The target is an SCP2 domain-containing protein from a Candidatus Lokiarchaeota archaeon.

Target sequence: MKEAQKNTVLSLFTRSLEAIVERKRKNPNFMKKIKKLNVKLNIGLEIDKDEYIWFHFILNNGKVETDKGRLEENFDLVIMAVPEDLMFFTNGENSLFHMLFKKNKFGKRKLQIKKGSTGRNLKKLIKIPAILSLDNGKK

Starting nanobody, numbered sequentially: QVQLAESGGGLVQPGGSLRLSCSASGGIVDLPWMGWYRQAPGKQRELVASIFTVPEVTTNYADSVKGRFTISRDNVEKRVYLEMNNLKPEDTAVYYCNAKLMVDNYWGQGTQVTVSS

The predicted pose of the binder on its target:
């Protein structure tokens, strides 16, 4: 895959995650939940079997920052998915349960979550759907 | 605001063919995921075929339609098509065009496909 295509995918996903938080910002209950929350994620998009492109997502007391590339240290979790599968999770169509137990087109879990460099934040793991998904309630 | 409009549905005999068309309007030209769903009376809506253009064009099909249905996309005319061949009575349903963006999910009004003798 050409570098320009990789950058296009990365730009789509970084802008989209920013847009998700911006849409959810209009909900006062969401803002109460995240105003003291700090989360740093490395996100890997599997563009071919075992080939990943990377971006990071930072939530810092209600403010979102995303950019291409990996954080080398001080990150909480690593999240890996095929781009299409991640889109279905973030737009609220697939539940976290679906993503953790169903297989992607390469035979891996649709969402793979690994601990980060800081190691210890199970509460942050539980918050991933609230942060990264347009969870519009139950379907 | 994206608006989707389906056309091409109708009545056809078993073994026949139909081509569904879905036009997109309303200013957003970069809809990376487009697909066709169908819903028969009393059943849940199901994904039939999808086309995803990011990073490269990838198509997916429900097992029940593989080899018979083909999804394609024309970005210049902002259309997506479903070519349906060798139609069977079980393909009878309302077919809906769907486009997804990470923050939005757009649906057409549906077009009826009836496969009957």
């Amino acid at each position: 895959m050409k570098e320009a295509q990789k950058n296009t995918v990365l730009s789509l996903f970084t802008r989209s995650l920013e847009a998700i938080v911006e849409r959810k910002r209009k909900n006062p209950n969401f803002m109460k939940k995240i105003k003291k929350l700090n989360v740093k994620l490395n996100i890997g998009l599997e563009i071919d079997k075992d080939e990943y492109i990377w971006f990071h997502f930072i939530l810092n007391n209600g403010k979102v920052e995303t950019d291409k590339g990996r954080l080398e240290e001080n990150f909480d979790l690593v999240i890996m998915a095929v781009p299409e599968d991640l889109m279905f999770f973030t737009n609220g169509e697939n539940s976290l349960f679906h993503m953790l137990f169903k297989k992607n087109k390469f035979g891996k879990r649709k969402l793979q979550i690994k601990k980060g460099s800081t190691g210890r934040n199970l509460k942050k793991l539980i918050k991933i759907p609230a942060i990264l998904s347009l969870d519009n309630g139950k379907k | 605001q994206v608006q989707l409009a389906e056309s091409g549905g109708g009545l056809v005999q078993p073994g026949g063919s139909l081509r569904l068309s879905c036009s997109a309007s309303g200013g957003i030209v970069d809809l990376p995921w487009m697909g066709w769903y169908r819903q028969a009376p009393g059943k849940q809506r199901e994904l039939v075929a999808s086309i995803f253009t990011v990073p490269e064009v990838t198509t997916n099909y429900a097992d029940s339609v593989k080899g018979r249905f083909t999804i394609s996309r024309d970005n210049v005319e902002k259309r997506v098509y479903l070519e349906m061949n060798n139609l069977k009575p079980e393909d009878t349903a309302v077919y809906y065009c769907n486009a997804k963006l990470m923050v939005d999910n757009y649906w057409g009004q549906g077009t009826q496909v009836t496969v009957s003798s």

All structures and binding outcomes here are computed predictions, not measurements.

## Variant 1: D104I

D104, in the binder's CDR3, forms a salt bridge with target R23. What does D104I do?

Predicted affinity decreases. Isoleucine only grazes R23, and binder N105 loses its hydrogen bond to target E93. The likely cost is leaving the positive arginine without its negative partner.

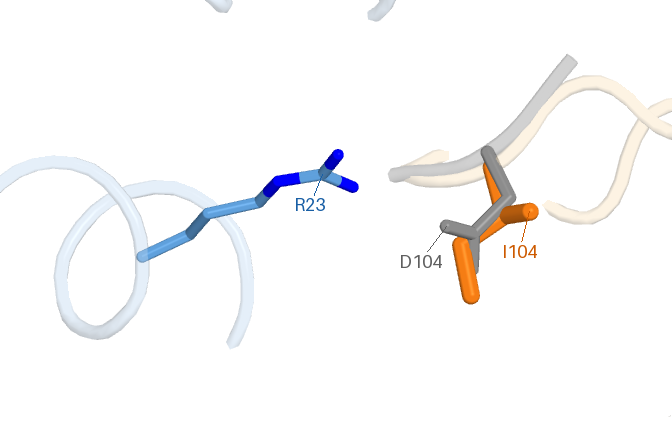
D104I beside target R23, with the old side chain gray, the new one orange and target residues blue. In every panel, a dashed line is a polar contact in that particular model; the discussion ignores those that don't recur across predictions.

## Variant 2: K100L

K100 in CDR3 lies against target M87 and F88 and forms a salt bridge with E93. How does K100L fare?

The modelled interface deteriorates. The leucine cannot be placed reliably, so its contacts offer no explanation. Possibly this site needs a polar group as well as packing.

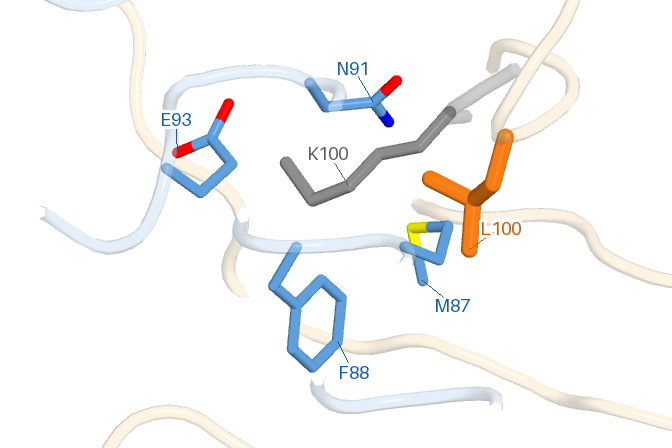
K100L with target M87, F88, N91 and E93.

## Variant 3: P55Q

P55 in CDR2 rests on target M1 and I47. What follows from P55Q?

Predicted affinity decreases. Glutamine keeps both contacts and adds a hydrogen bond to the I47 backbone, though binder N105 loses its bond to target E93. Proline's ring may hold the loop in a shape worth more than the added bond.

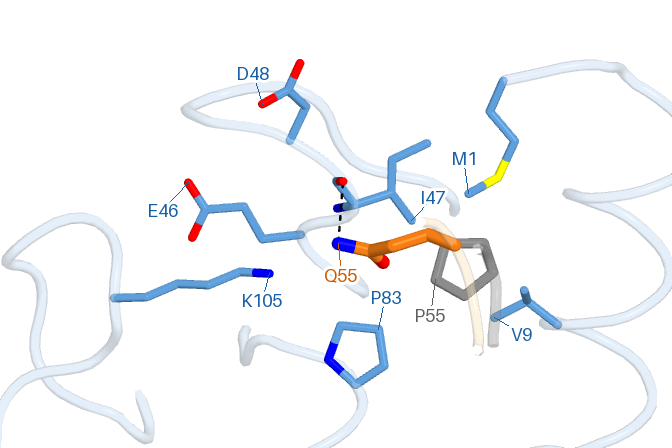
P55Q with nearby target residues, including M1 and I47.

## Variant 4: V29F, L31F, L101V, N105S

V29 and L31 in CDR1 have no consistent target contact. In CDR3, L101 grazes target N91 and N105 hydrogen-bonds to E93. What happens with V29F, L31F, L101V and N105S together?

Predicted affinity is about the same, and the starting design remains the incumbent. Neither phenylalanine engages the target, V101 brushes target M87 and N91, and S105 only skims E93. These changes seem peripheral, although opposing effects could cancel.

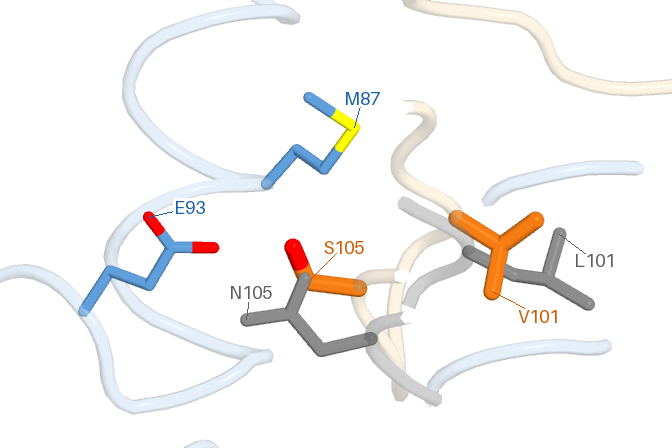
L101V and N105S with target M87 and E93.

## Variant 5: T58Y

T58 in CDR2 just reaches target K105. Does T58Y change anything?

The modelled interface holds level, so the mutation is not kept. Tyrosine lies against target E84 and K105, but covering these flexible, charged side chains may be worth little.

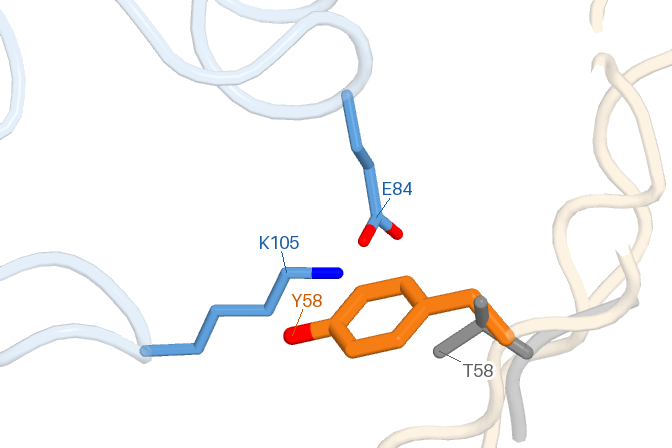
T58Y with target E84 and K105.

## Variant 6: F52N

F52 in CDR2 sits against target P83 and E84. What is the effect of F52N?

Predicted affinity increases, making this variant the incumbent. Asparagine retains only the E84 contact. Elsewhere, binder P32, V54 and L101 gain contacts with target M87, F13 and S16, respectively, while binder K100 and M102 lose some packing. The benefit may come from the loops resettling, since position 52's own contacts do not explain it.

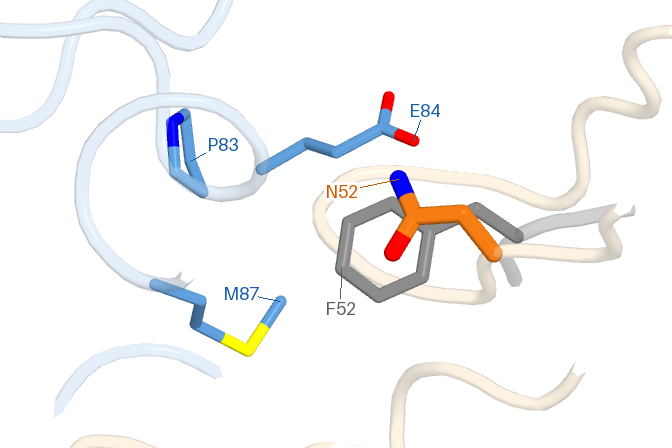
F52N with target P83, E84 and M87.

## Variant 7: L101N

In the incumbent, L101 leans on target S16 and I20. How does L101N compare?

The modelled interface improves, and L101N is carried forward. The backbone of N101 hydrogen-bonds to target N91, while neighboring binder M102 gains packing against target S16, L17 and M87. Removing the leucine plausibly lets the methionine settle closer to these helices.

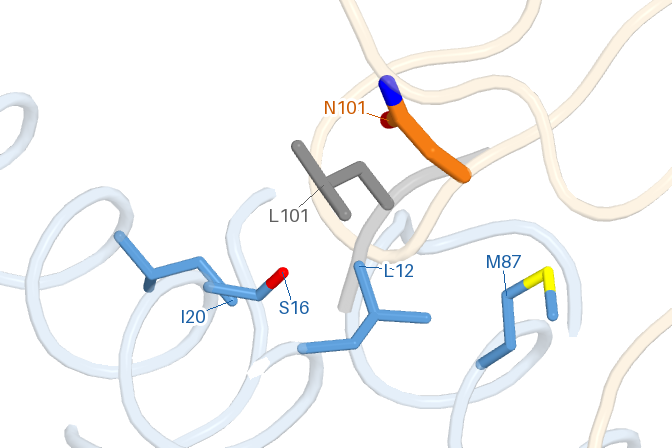
L101N with target L12, S16, I20 and M87.

## Variant 8: V54M, E56M, N101S, N105H

In CDR2, V54 lightly touches target L12, F13 and P83, and E56 rests on M1. Binder N101 and N105 hydrogen-bond to target N91 and E93, respectively. What comes of combining V54M, E56M, N101S and N105H?

Predicted affinity decreases sharply. M54 meets target V9 and L12, M56 scarcely reaches M1, S101 keeps the backbone bond, and H105 trades a hydrogen bond for packing. Binder M102 and V103 lose target L17 and L134, which may contribute, but no single mutation can be blamed.

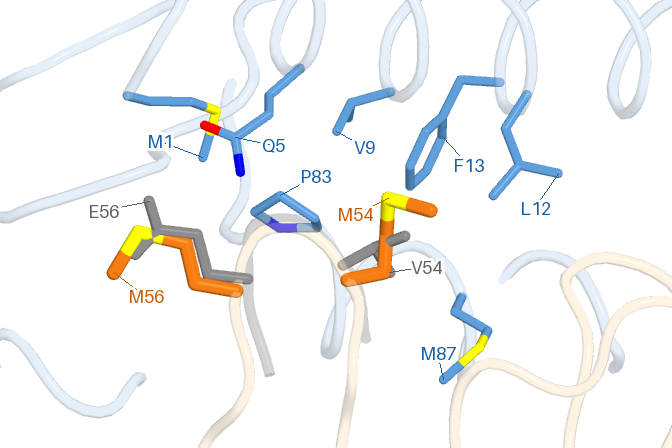
V54M and E56M with target residues including M1, V9 and L12.

## Variant 9: P55V

Binder P55 now contacts target M1, I47 and P83. What happens with the similarly sized side chain of P55V?

The modelled interface deteriorates greatly. Valine touches the same residues, so the contacts do not account for the drop. Together with P55Q, this suggests that proline's backbone constraint matters.

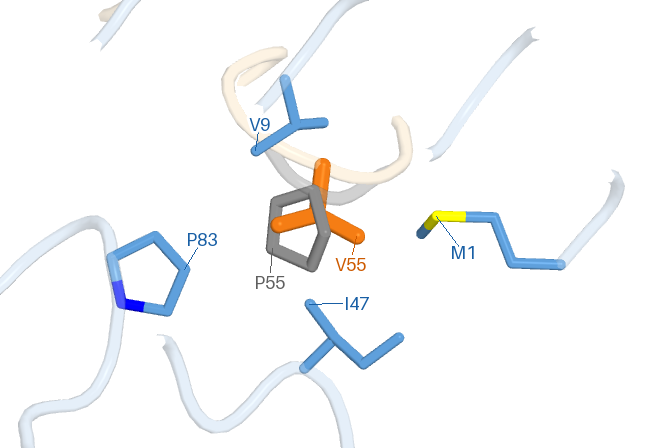
P55V with target M1, V9, I47 and P83.

## Variant 10: P55L, E56L, M102F, D104E

Binder P55 and E56 both touch target M1, and D104 pairs with R23. Binder M102 nestles among target F13, S16, L17, M87 and T90, with backbone hydrogen bonds to T90 and N91. How do P55L, E56L, M102F and D104E fare together?

There is a large decrease in predicted affinity. L55 exchanges target M1 for V9, and L56 disengages. F102 keeps its backbone bonds but loses packing against target L17 and T90, while E104 preserves the salt bridge. Losing the proline and the flexible methionine are plausible causes, though neither is isolated here.

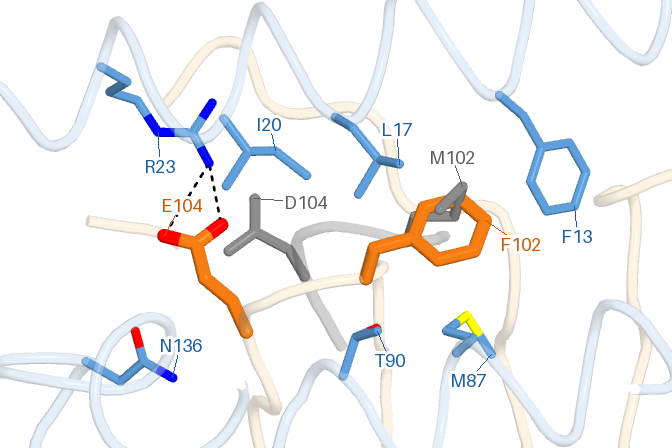
M102F and D104E with target residues including F13, R23, M87 and T90.

## Variant 11: N52F, E56Y, K100N, V103L

Binder N52 touches target E84, E56 touches M1, and V103 touches L134. Binder K100 lies on target F88 and pairs with E93. What results from N52F, E56Y, K100N and V103L?

Predicted affinity increases, and all four mutations enter the incumbent. The restored F52 covers target P83, E84 and M87, and Y56 stays on M1. N100 gives up the salt bridge but contacts target M87 and F88 and hydrogen-bonds to N91, which a leucine side chain could not do. L103 spans target S16, A19, I20, R23 and L134. Its longer reach and the new hydrogen bond probably help, but the credit cannot be divided.

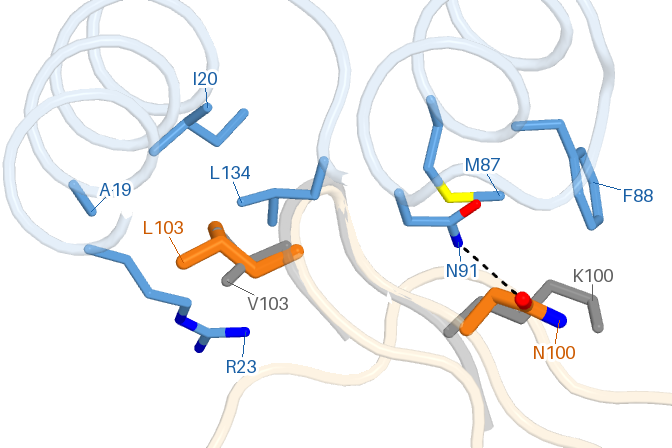
V103L and K100N with target residues including I20, F88, N91 and L134.

## Variant 12: P55A, L103N, D104N, N105H

Binder P55 sits on target M1 and I47, L103 covers the patch around I20, D104 pairs with R23, and N105 touches E93. What do P55A, L103N, D104N and N105H do?

The modelled interface deteriorates severely. A55 moves to target Q5 and T8, N103 retains only I20, and N104 swaps the salt bridge for a backbone bond to N91. H105 hydrogen-bonds to target E93, but binder W33 loses its bond to E84. Several losses probably add up.

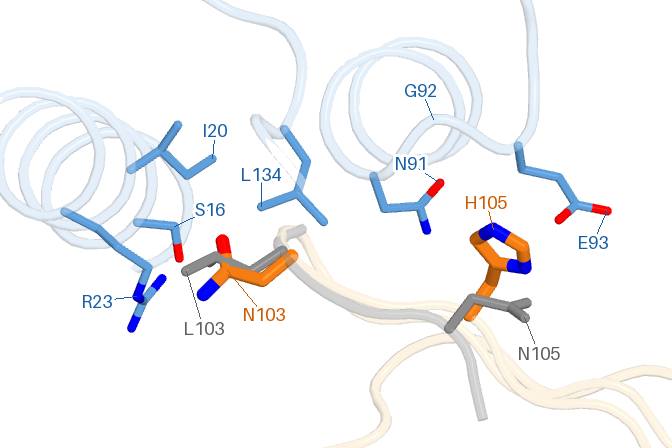
L103N and N105H with target residues including I20, N91 and E93.

## Variant 13: D104T

The incumbent's D104 still forms its salt bridge with target R23. How does the polar but uncharged replacement D104T perform?

Predicted affinity decreases. Threonine merely brushes target N91, and binder L103 loses contact with I20. Since isoleucine also falls short here, the negative charge appears to be what counts.

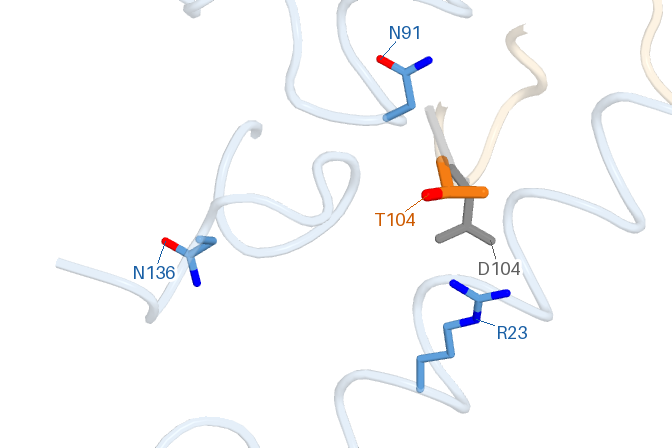
D104T with target R23, N91 and N136.

## Variant 14: L103P

Binder L103 contacts target S16, A19, I20, R23 and L134. What follows from L103P?

Predicted affinity decreases steeply. Proline keeps only A19 and I20, and binder N100 and N101 both lose their hydrogen bonds to target N91. The ring likely distorts CDR3 while also covering less surface.

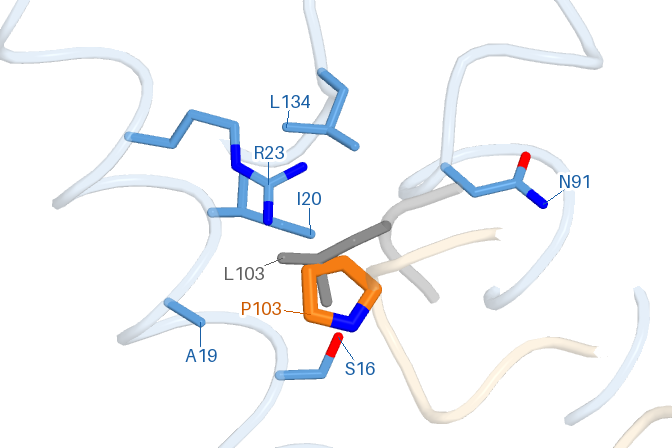
L103P with target S16, A19, I20, R23, N91 and L134.

## Variant 15: W33M

W33 in CDR1 lies against target E84, M87 and F88 and hydrogen-bonds to E84. What is the effect of W33M?

The modelled interface deteriorates markedly. Methionine still touches E84 and M87 but loses F88 and the hydrogen bond. Tryptophan seems suited here because it offers both a broad ring for the hydrophobic residues and an NH for the glutamate.

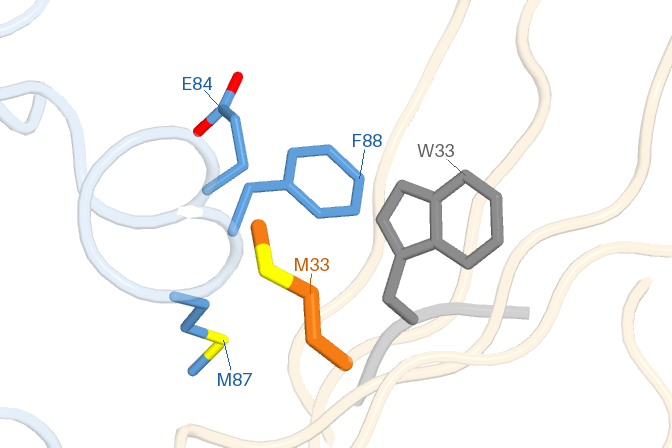
W33M with target E84, M87 and F88.

## Variant 16: L103M

Binder L103 bridges the target helix around I20 and the loop residue L134. How does L103M compare?

Predicted affinity is essentially unchanged, and leucine stays. Methionine keeps all the same partners except target S16, suggesting that either long hydrophobic side chain can fill this site.

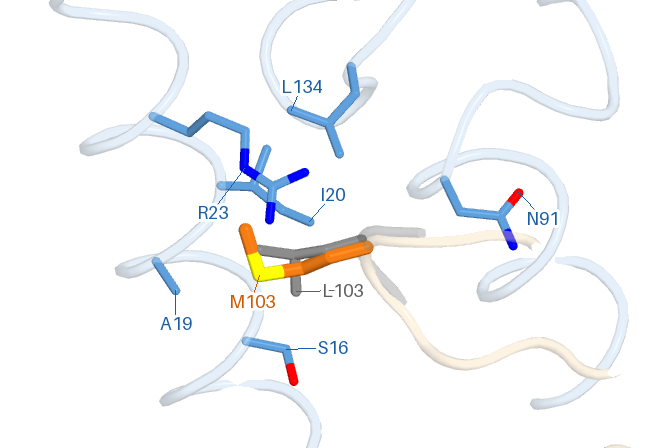
L103M with target S16, A19, I20, R23, N91 and L134.

## Variant 17: V54G

Binder V54 rests on target V9 and L12. What happens with V54G?

Predicted affinity decreases greatly. Glycine makes no lasting contact, and the binder shifts: W33 loses its hydrogen bond to target E84, and F52 leaves P83 and E84. Valine probably anchors CDR2 on the helix, whereas glycine removes that packing and may loosen the loop.

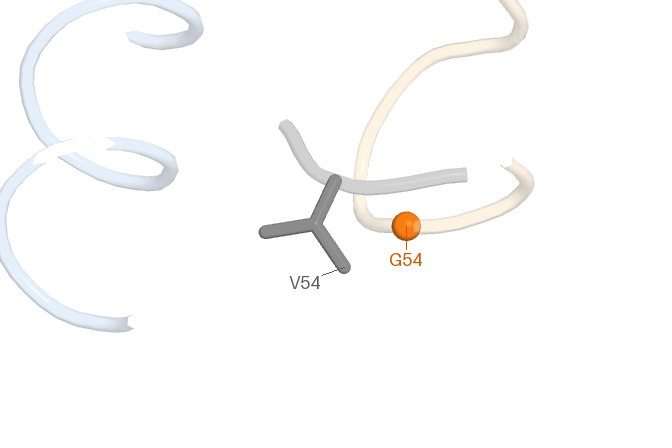
V54G, with the old binder superimposed on the new pose.

## What the target wants

The best design is variant 11, whose predicted affinity is far above that of the start. It carries E56Y, K100N, L101N and V103L, with position 52 back at phenylalanine.

Final sequence: QVQLAESGGGLVQPGGSLRLSCSASGGIVDLPWMGWYRQAPGKQRELVASIFTVPYVTTNYADSVKGRFTISRDNVEKRVYLEMNNLKPEDTAVYYCNANNMLDNYWGQGTQVTVSS

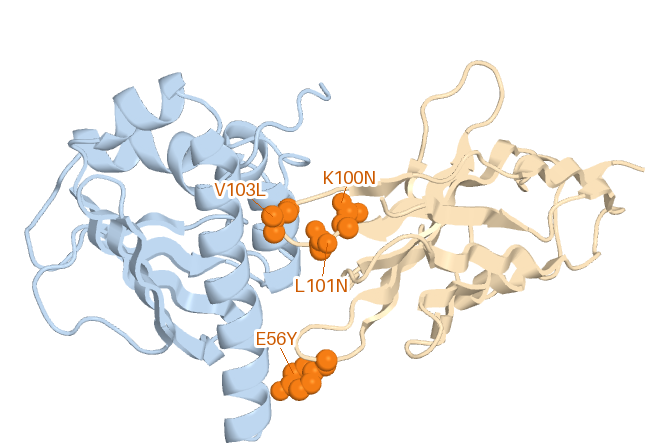
The final complex, with the target pale blue, the binder pale orange and side chains that differ from the start as orange spheres.

In the binder's CDR1 and CDR2, the predictions favor tryptophan at 33 against target E84, M87 and F88, valine at 54 against V9 and L12, and proline at 55 beside M1 and I47. Position 52 can take asparagine or phenylalanine, apparently depending on the other mutations present.

In CDR3, they favor asparagine at 101, leucine or methionine at 103 for the patch around target I20, and aspartate at 104 for R23. A polar residue at 100 and a well-packed methionine at 102 also appear suitable, on less direct evidence.

The predictions argue against replacing binder W33 or P55, putting glycine at 54 or proline at 103, and removing the charge at 104. Added aromatic bulk at 29, 31 or 58 brings no evident gain.